The target is a DUF3768 domain-containing protein from an unclassified Caulobacter.

Target sequence: MALTRRVAAVAQLNDEHRAYPGPGWVLSAGVEALGAERRAAITLAVKAYDAFGVDADPIGERSFGAFEAAGCRLVWVIEYYDLNYQHGSLNPGDPRVTRRLLKVMLAEEYRPGVRR

Starting nanobody, numbered sequentially along the chain: QVQLVESGGGSVQAGGSLRLSCAASGYTSSIYAMGWFRQAPGKEREGVAALITSDGSTYYADSVKGRFTVSLDNAKNTVYLQMNSLKPEDTALYYCAARRNSLPVTINVNIYQYWGQGTQVTVSA

Predicted structure:
């Protein structure tokens, strides 16, 4: 079905993006403050994340995960933007019009719209 | 690592001007971009203006283009927002933000890492 195929394409692109830490990954201020050793452990944990299930990933996009690493409660999330990172992507399943941003943050920092 | 403190907010009548300042402290040499954001009551925080610290590239929201200017004083680690021809619709709590990631110049709220406490701007009709 077209919707299921779209979700699978998005999930595959998300998996590919998560496999390769690099310019498309951003660490929060709280994660950056933890020091190089703990940041490296967190990076490895995000790459190895596999706790996708109906409760954790009900849509199946594989775009979010909550986990523990380096003594911290953490989340990672993938966001989809246009090529200039100004607005949301018109088609997250199409890398020709999409830039992915993977954010890794402390669980307490994951509160969009509230800064506390 | 990085602390941001805004100042310069206040009340002004429509058509007036204000200049906001944001003093950055801490590991400021690692800052790649800075920007201004605003949040009106009951609305989501939105981007206003941003600049790349190394080359001065800027980006403005359409709603403020031609009226607002973002600038940086590297010697003082301070970014400014000059706001001219103010409208009641500009009323909001204005936040300074900074990021270390090397993404292009943008006013996208979601890529900024460090945030100030905000300074209130109120524009009367």
């Amino acid at each position: 079905m077209a919707l299921t195929r779209r979700v699978a394409a998005v999930a595959q692109l998300n998996d590919e993006h998560r496999a390769y830490p690099g310019p498309g990954w951003v660490l929060s201020a709280g994660v950056e403050a933890l020091g190089a050793e703990r940041r490296a452990a967190i990076t490895l944990a995000v790459k190895a994340y596999d706790a996708f299930g109906v409760d954790a990933d009900p849509i199946g996009e594989r775009s979010f995960g909550a986990f523990e690493a380096a003594g911290c409660r953490l989340v990672w999330v993938i966001e989809y933007y246009d090529l200039n990172y100004q607005h949301g992507s018109l088609n997250p399943g199409d890398p020709r019009v999409t830039r992915r941003l993977l954010k890794v943050m402390l669980a307490e920092e994951y509160r969009p719209g509230v800064r506390r | 690592q990085v602390q941001l403190v805004e100042s310069g907010g206040g009340s002004v009548q429509a058509g007036g001007s204000l200049r906001l300042s944001c003093a950055a402290s801490g590991y400021t040499s690692s800052i790649y971009a800075m920007g201004w954001f605003r949040q009106a009551p009951g609305k989501e925080r939105e981007g206003v203006a941003a600049l790349i610290t190394s080359d001065g590239s800027t980006y403005y929201a359409d709603s403020v283009k031609g009226r607002f200017t973002v600038s940086l004083d590297n010697a003082k680690n301070t970014v400014y927002l000059q706001m001219n021809s103010l409208k009641p619709e500009d009323t909001a709590l204005y936040y300074c933000a900074a990021r270390r990631n090397s993404l292009p110049v943008t006013i996208n709220v979601n890529i900024y890492q460090y945030w100030g406490q905000g300074t209130q701007v109120t524009v009367s009709a």

All structures and binding changes here come from a computational model that evaluates predicted interfaces, and none is measured.

Should R100M be adopted, the target is predicted to be held about equally tightly. R100, in the binder's CDR3, forms a salt bridge with E32 on a target helix, whereas methionine finds no lasting partner. Binder Q113 and Y114 also lose their hydrogen bonds to E32, while T106 gains packing against target Y85. The salt bridge appears dispensable, but the starting sequence remains the working design.

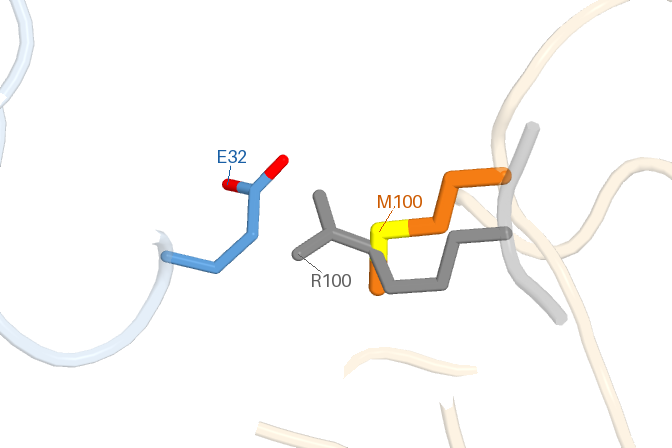
R100M beside target E32, with the old side chain in gray, the new one in orange and the target in blue. Dashes in these pictures mark polar contacts in a single prediction; the description keeps to bonds found in a majority of the models.

The R100E mutant looks like a step backward in predicted binding. It replaces the salt bridge with a negative charge close to target E32, and repulsion is the likely cost. Binder Y114 loses its hydrogen bond to E32 and N110 its backbone bond to target K103. New packing of binder L103 on target P23 does not compensate, and R100 stays.

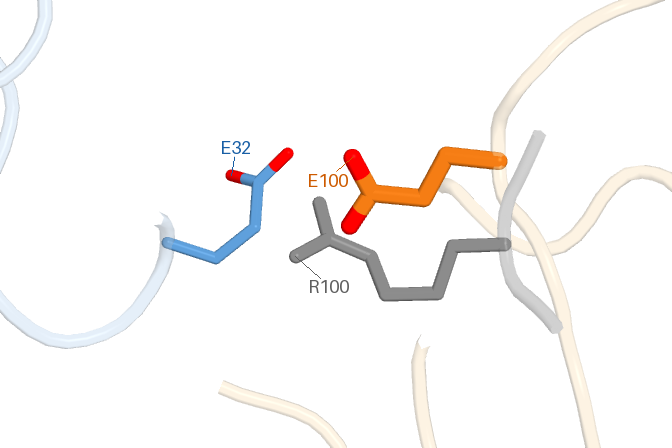
R100E and target E32.

Scoring Y114V suggests poorer binding to the target. This CDR3 tyrosine rests against target A29 and hydrogen-bonds to E32, and valine, short and without a hydroxyl, keeps neither contact. Binder L103 picks up target P23, but N101, N110 and Q113 lose contacts with target V26, K103 and the L27 backbone, respectively. The tyrosine probably helps seat the wider loop and is retained.

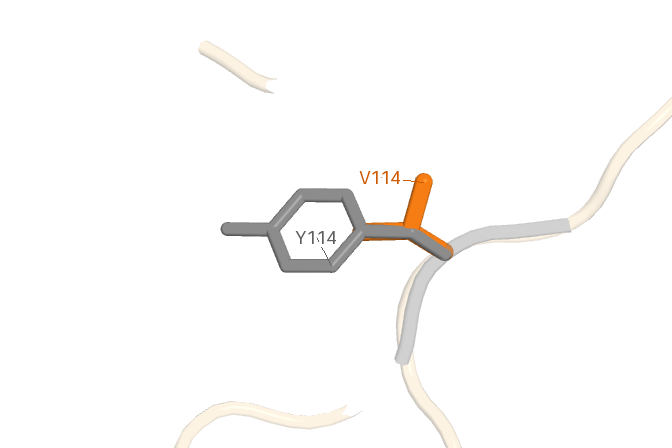
Y114V, with the old binder overlaid on the new pose and no target residue near enough to draw.

Should I111K be adopted, the model expects the target to be held far more weakly. I111 in CDR3 lies against L101 on a target strand, and with lysine the complex can no longer be modelled reliably. A charged group is probably costly to bury against this nonpolar surface. The mutation is dropped.

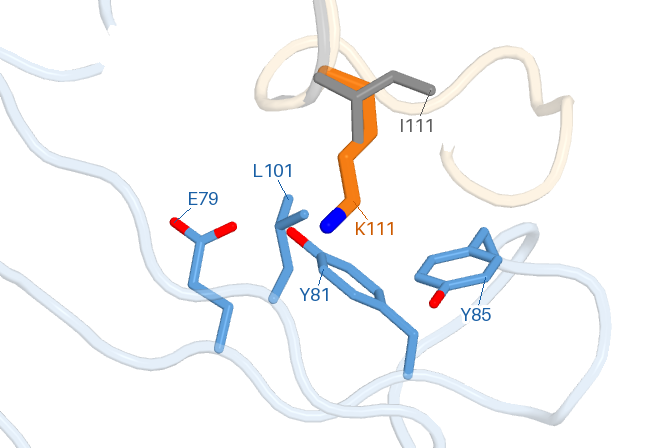
I111K overlaid on the working design's pose, with target E79, Y81, Y85 and L101.

The Y59W mutant looks like a large step backward in the prediction. Y59 in CDR2 leans on Q86 in a target loop, and the tryptophan variant has no dependable binding arrangement. The larger ring may fit poorly, although this contact alone does not explain so large a loss. Y59 is kept.

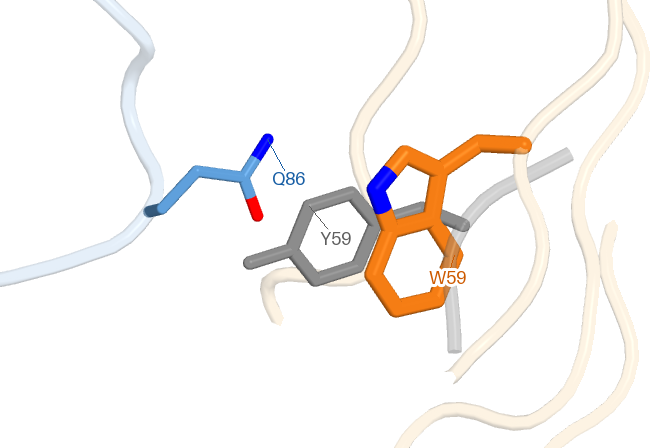
Y59W and target Q86.

Scoring R100T suggests better binding to the target. Threonine trades the salt bridge for a hydrogen bond to target E32 and also packs against that residue. A short, neutral hydroxyl side chain may suit the site because it supplies a polar partner, which methionine lacks, without the repulsion of glutamate or the flexibility of arginine. This variant becomes the working design.

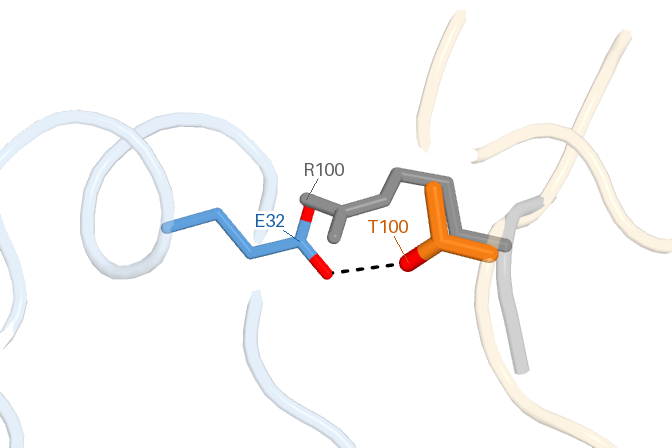
R100T and target E32.

Should T100P+S102A+I107M+Y114R be adopted, the predicted hold on the target is far weaker. These CDR3 mutations leave no trustworthy model of the complex. Proline removes the hydroxyl with which T100 bonds to target E32, and arginine replaces the ring that rests on target A29. S102 has no regular partner and I107 only grazes target Q86, so the changes at 100 and 114 are likelier causes, though neither is isolated. The set is discarded.

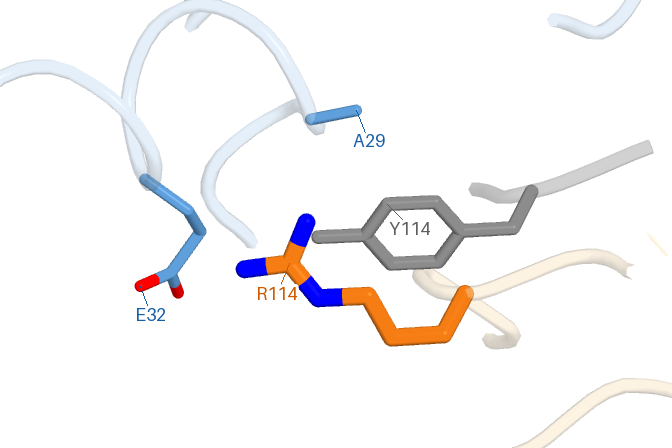
Y114R with target A29 and E32.

The S102A+I107V+N108E+N110P mutant looks like a major setback for predicted binding, and its position on the target is uncertain. In the working design, CDR3 residues N108 and N110 contact target Y81 and hydrogen-bond to the Y85 backbone and to K103, respectively. Glutamate cannot donate a hydrogen bond as asparagine does, and proline lacks a backbone NH and constrains the loop. Either could matter more than the milder changes at 102 and 107, and none is kept.

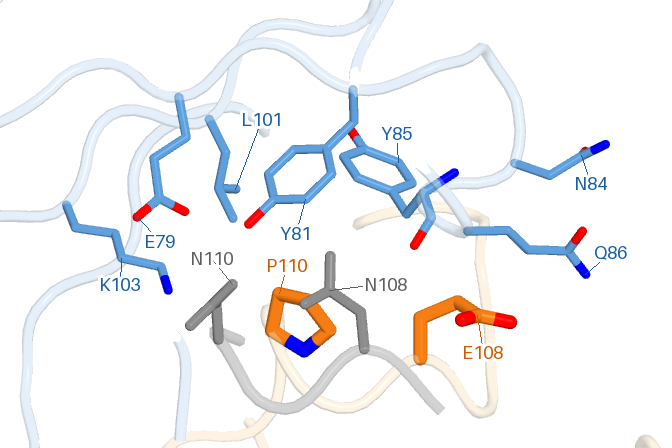
N110P and N108E with target E79, Y81, Y85, Q86 and K103.

Scoring T100D suggests much poorer binding to the target. The threonine hydrogen-bonds to target E32, whereas aspartate yields no convincing complex. As with glutamate, a likely cause is a carboxylate placed beside another carboxylate, so small size alone does not seem sufficient here. T100 stays.

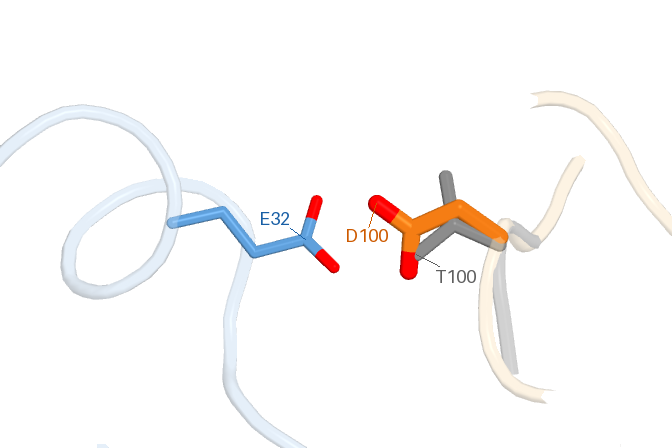
T100D overlaid on the working design's pose, with target E32.

Should Q113K be adopted, the target is expected to be held far more weakly. Q113 in CDR3 hydrogen-bonds to both the backbone of target L27 and E32, and the lysine variant cannot be placed with confidence. Although lysine complements the charge of E32, it probably cannot reproduce the geometry of an amide that both donates and accepts hydrogen bonds. Q113 is retained.

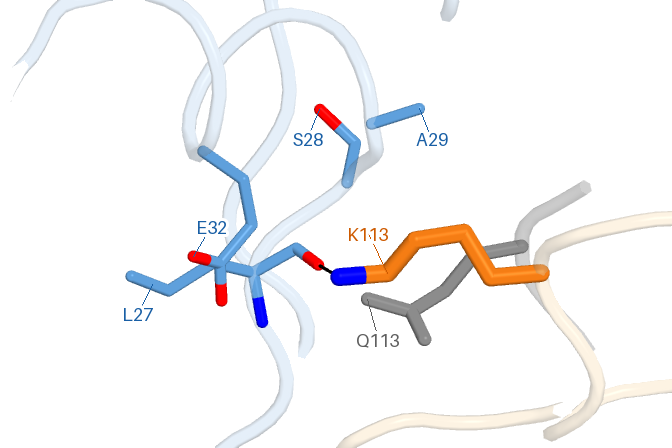
Q113K with target L27, S28, A29 and E32.

The A33G+I52L+N101I+I111V mutant looks like an improvement in predicted binding. Binder positions 33 in CDR1 and 52 in CDR2 have no consistent target contact before or after. In CDR3, I101 keeps the contact with target V26 using a nonpolar side chain, and V111 packs against target Y81 and L101, where isoleucine only brushed L101.

Nearby, binder T106 gains packing on target Y85, N108 moves its hydrogen bond from the backbone of Y85 to that of Q86 and packs there, and N110 loses its hydrogen bond to target Y81. A closer nonpolar fit against the target strands is a plausible explanation, but no single mutation can be credited. All four enter the working design.

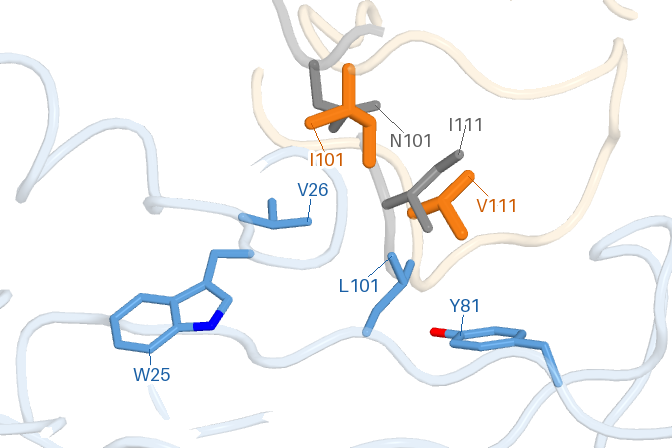
N101I and I111V with target W25, V26, Y81 and L101.

Scoring Y59V+I101V+V109F+N110F suggests far poorer binding, with no reliable model of the complex. The valines shorten the side chains that reach target Q86 and V26. The phenylalanines add bulk in CDR3, where V109 meets target R115 and N110 lies against target Y81 while bonding to K103. Lost packing and crowding are both possible, and the working design stands.

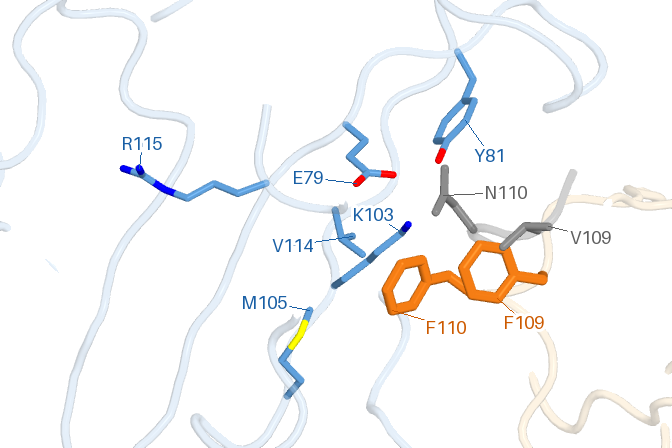
N110F and V109F with target E79, Y81, K103 and R115.

Should L103Y+N108L+V109R+V111Y be adopted, the model predicts a much weaker hold on the target and settles on no clear pose. The tyrosines enlarge CDR3 side chains that already fit against target L101 and, respectively, Y85 and Y81. Leucine removes the amide at 108, a residue bonded to the target Q86 backbone, and arginine brings a positive charge near target R115. These possible causes cannot be separated, and the set is dropped.

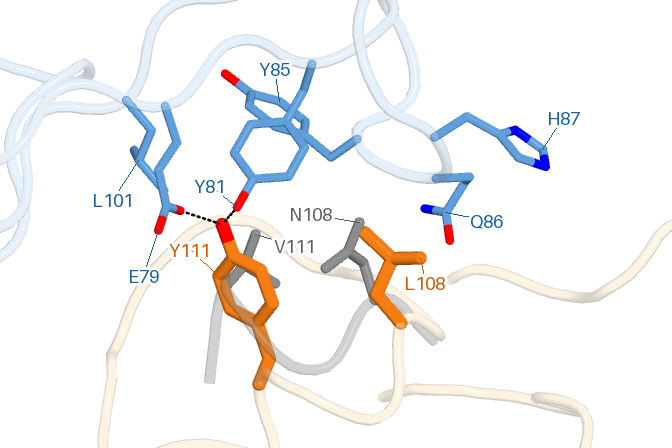
N108L and V111Y with target Y81, Y85, Q86 and L101.

The Y59R+I101L+P104S+Y114Q mutant looks like a large step backward in the model, which finds no credible complex. It removes the aromatic rings lying against target Q86 and against A29 and E32, and reshapes the side chain on target V26. Serine also replaces the CDR3 proline that packs against target Y85 and may stiffen the loop. The result agrees with Y114V without singling out that position, and nothing is carried forward.

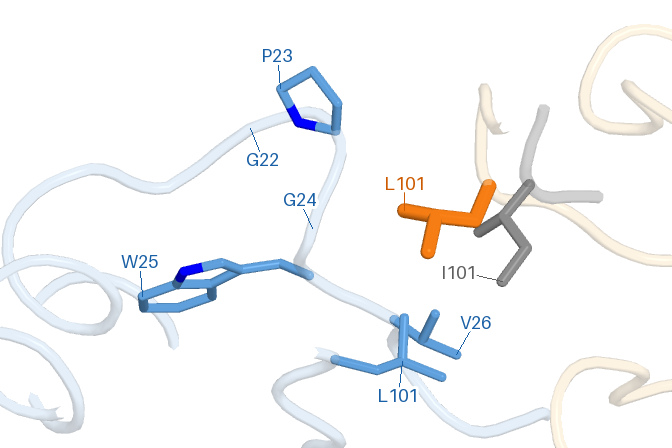
I101L with target P23, W25, V26 and L101.

Scoring G33A+I101N+I107V+V111I suggests poorer binding to the target. Three of these mutations restore starting residues. Binder A33 stays away from the target, N101 still meets target V26 and V107 keeps the backbone bond to target Q86, but I111 only skims target V26 and L101 and no longer packs on Y81.

Binder N108 returns its hydrogen bond to the target Y85 backbone and N110 regains its bond to Y81, while V105 loses its backbone bond to Q86 and T106 its bond to the Y85 backbone. This supports a role for at least one of G33, I101 and V111 in the earlier gain, although I107V confounds the comparison. The working design is unchanged.

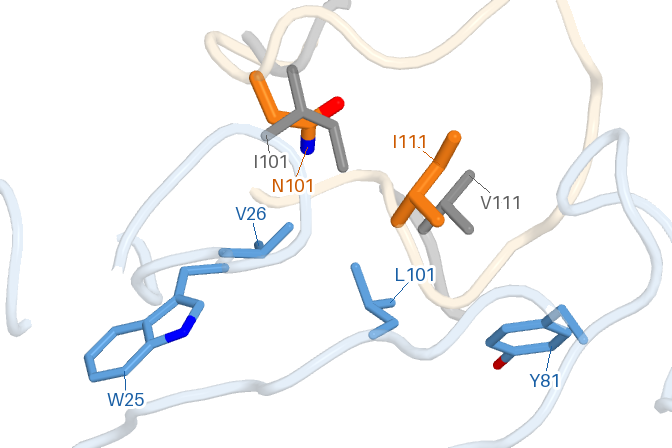
V111I and I101N with target W25, V26, Y81 and L101.

Should T100I+V105M+N108R+N110L be adopted, the computed hold on the target is far weaker, and the binder's placement is uncertain. Isoleucine removes the hydroxyl facing target E32, and methionine lengthens a CDR3 residue whose backbone bonds to target Q86. Arginine and leucine replace the compact amides beside target Y81. Disruption at several sites is plausible, and the variant is set aside.

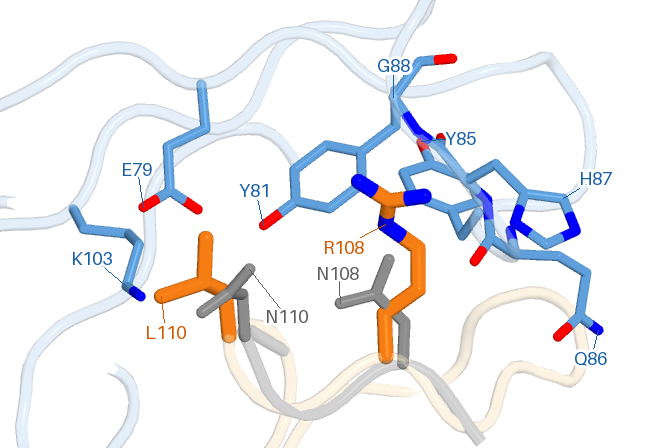
N110L and N108R overlaid on the working design's pose, with target Y81, Y85, Q86 and K103.

The L52S+T100F+I107L+N110D mutant looks like a substantial loss in predicted binding, with no dependable complex. Phenylalanine cannot make the side-chain hydrogen bond to target E32, and aspartate at 110 introduces a negative charge near target E79. L52 has no regular target contact and I107 bonds to target Q86 through its backbone, so the effects of those substitutions are harder to infer. None is adopted.

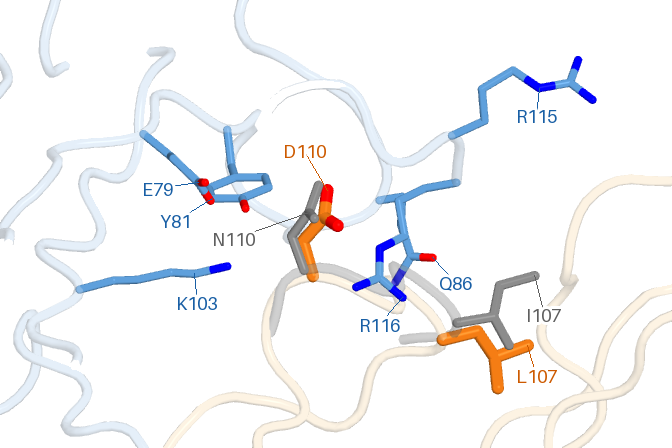
N110D and I107L with target E79, Y81, Q86 and K103.

Scoring Y59E+L103I+N110K+V111L suggests far poorer binding, although a bound pose is still obtained. E59 makes only marginal contact with target Q86, and I103 keeps target Y85 but loses L101. K110 retains the backbone bond to target K103 without packing on Y81, and L111 shifts from target L101 toward Y85 while keeping Y81. Binder I107 loses its backbone bond to Q86, and N108 its packing on Y81 and Q86. The loss probably reflects looser packing across this patch, and the mutations are rejected.

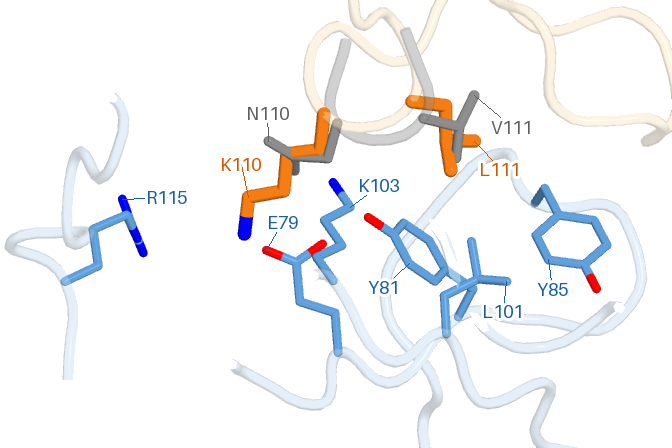
N110K and V111L with target Y81, Y85, L101 and K103.

The best design overall carries A33G+I52L+R100T+N101I+I111V. It is predicted to bind far better than the starting nanobody, and its interface is modelled with confidence.

Final sequence: QVQLVESGGGSVQAGGSLRLSCAASGYTSSIYGMGWFRQAPGKEREGVAALLTSDGSTYYADSVKGRFTVSLDNAKNTVYLQMNSLKPEDTALYYCAARTISLPVTINVNVYQYWGQGTQVTVSA

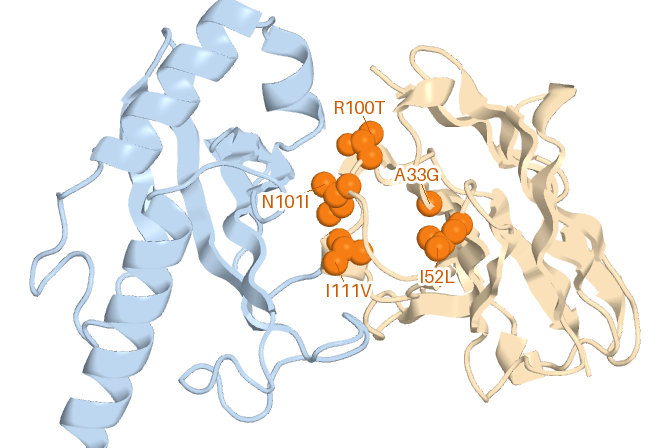
The whole final complex, with the target in pale blue, the binder in pale orange and side chains that differ from the start as orange spheres.

The predictions favor a binder whose CDR3 spans the target's helix at A29 and E32, its strand residues V26, Y81, L101 and K103, and its loop at Y85 and Q86. Facing E32, they favor neutral hydrogen-bonding side chains: threonine at binder position 100, glutamine at 113 and tyrosine at 114, whose ring also covers target A29. Against the strands, they favor modest nonpolar side chains, with isoleucine at 101, leucine at 103 and valine at 111, although the evidence for these comes largely from combined mutations.

Binder residues 104 to 108 follow the target loop through packing and hydrogen bonds, many involving backbone atoms, and Y59 supports Q86 from CDR2. Compact asparagines at 108 and 110 and valine at 109 also appear worth keeping, though they are replaced only in combinations.

The clearest changes to avoid, each predicted to weaken binding on its own, are an acidic residue at 100, lysine at 111 or 113, valine at 114 and tryptophan at 59. The combined variants further caution against adding bulk or charge across positions 108 to 111. In these models, close fit and well-placed hydrogen bonds appear to matter more than pairing opposite charges.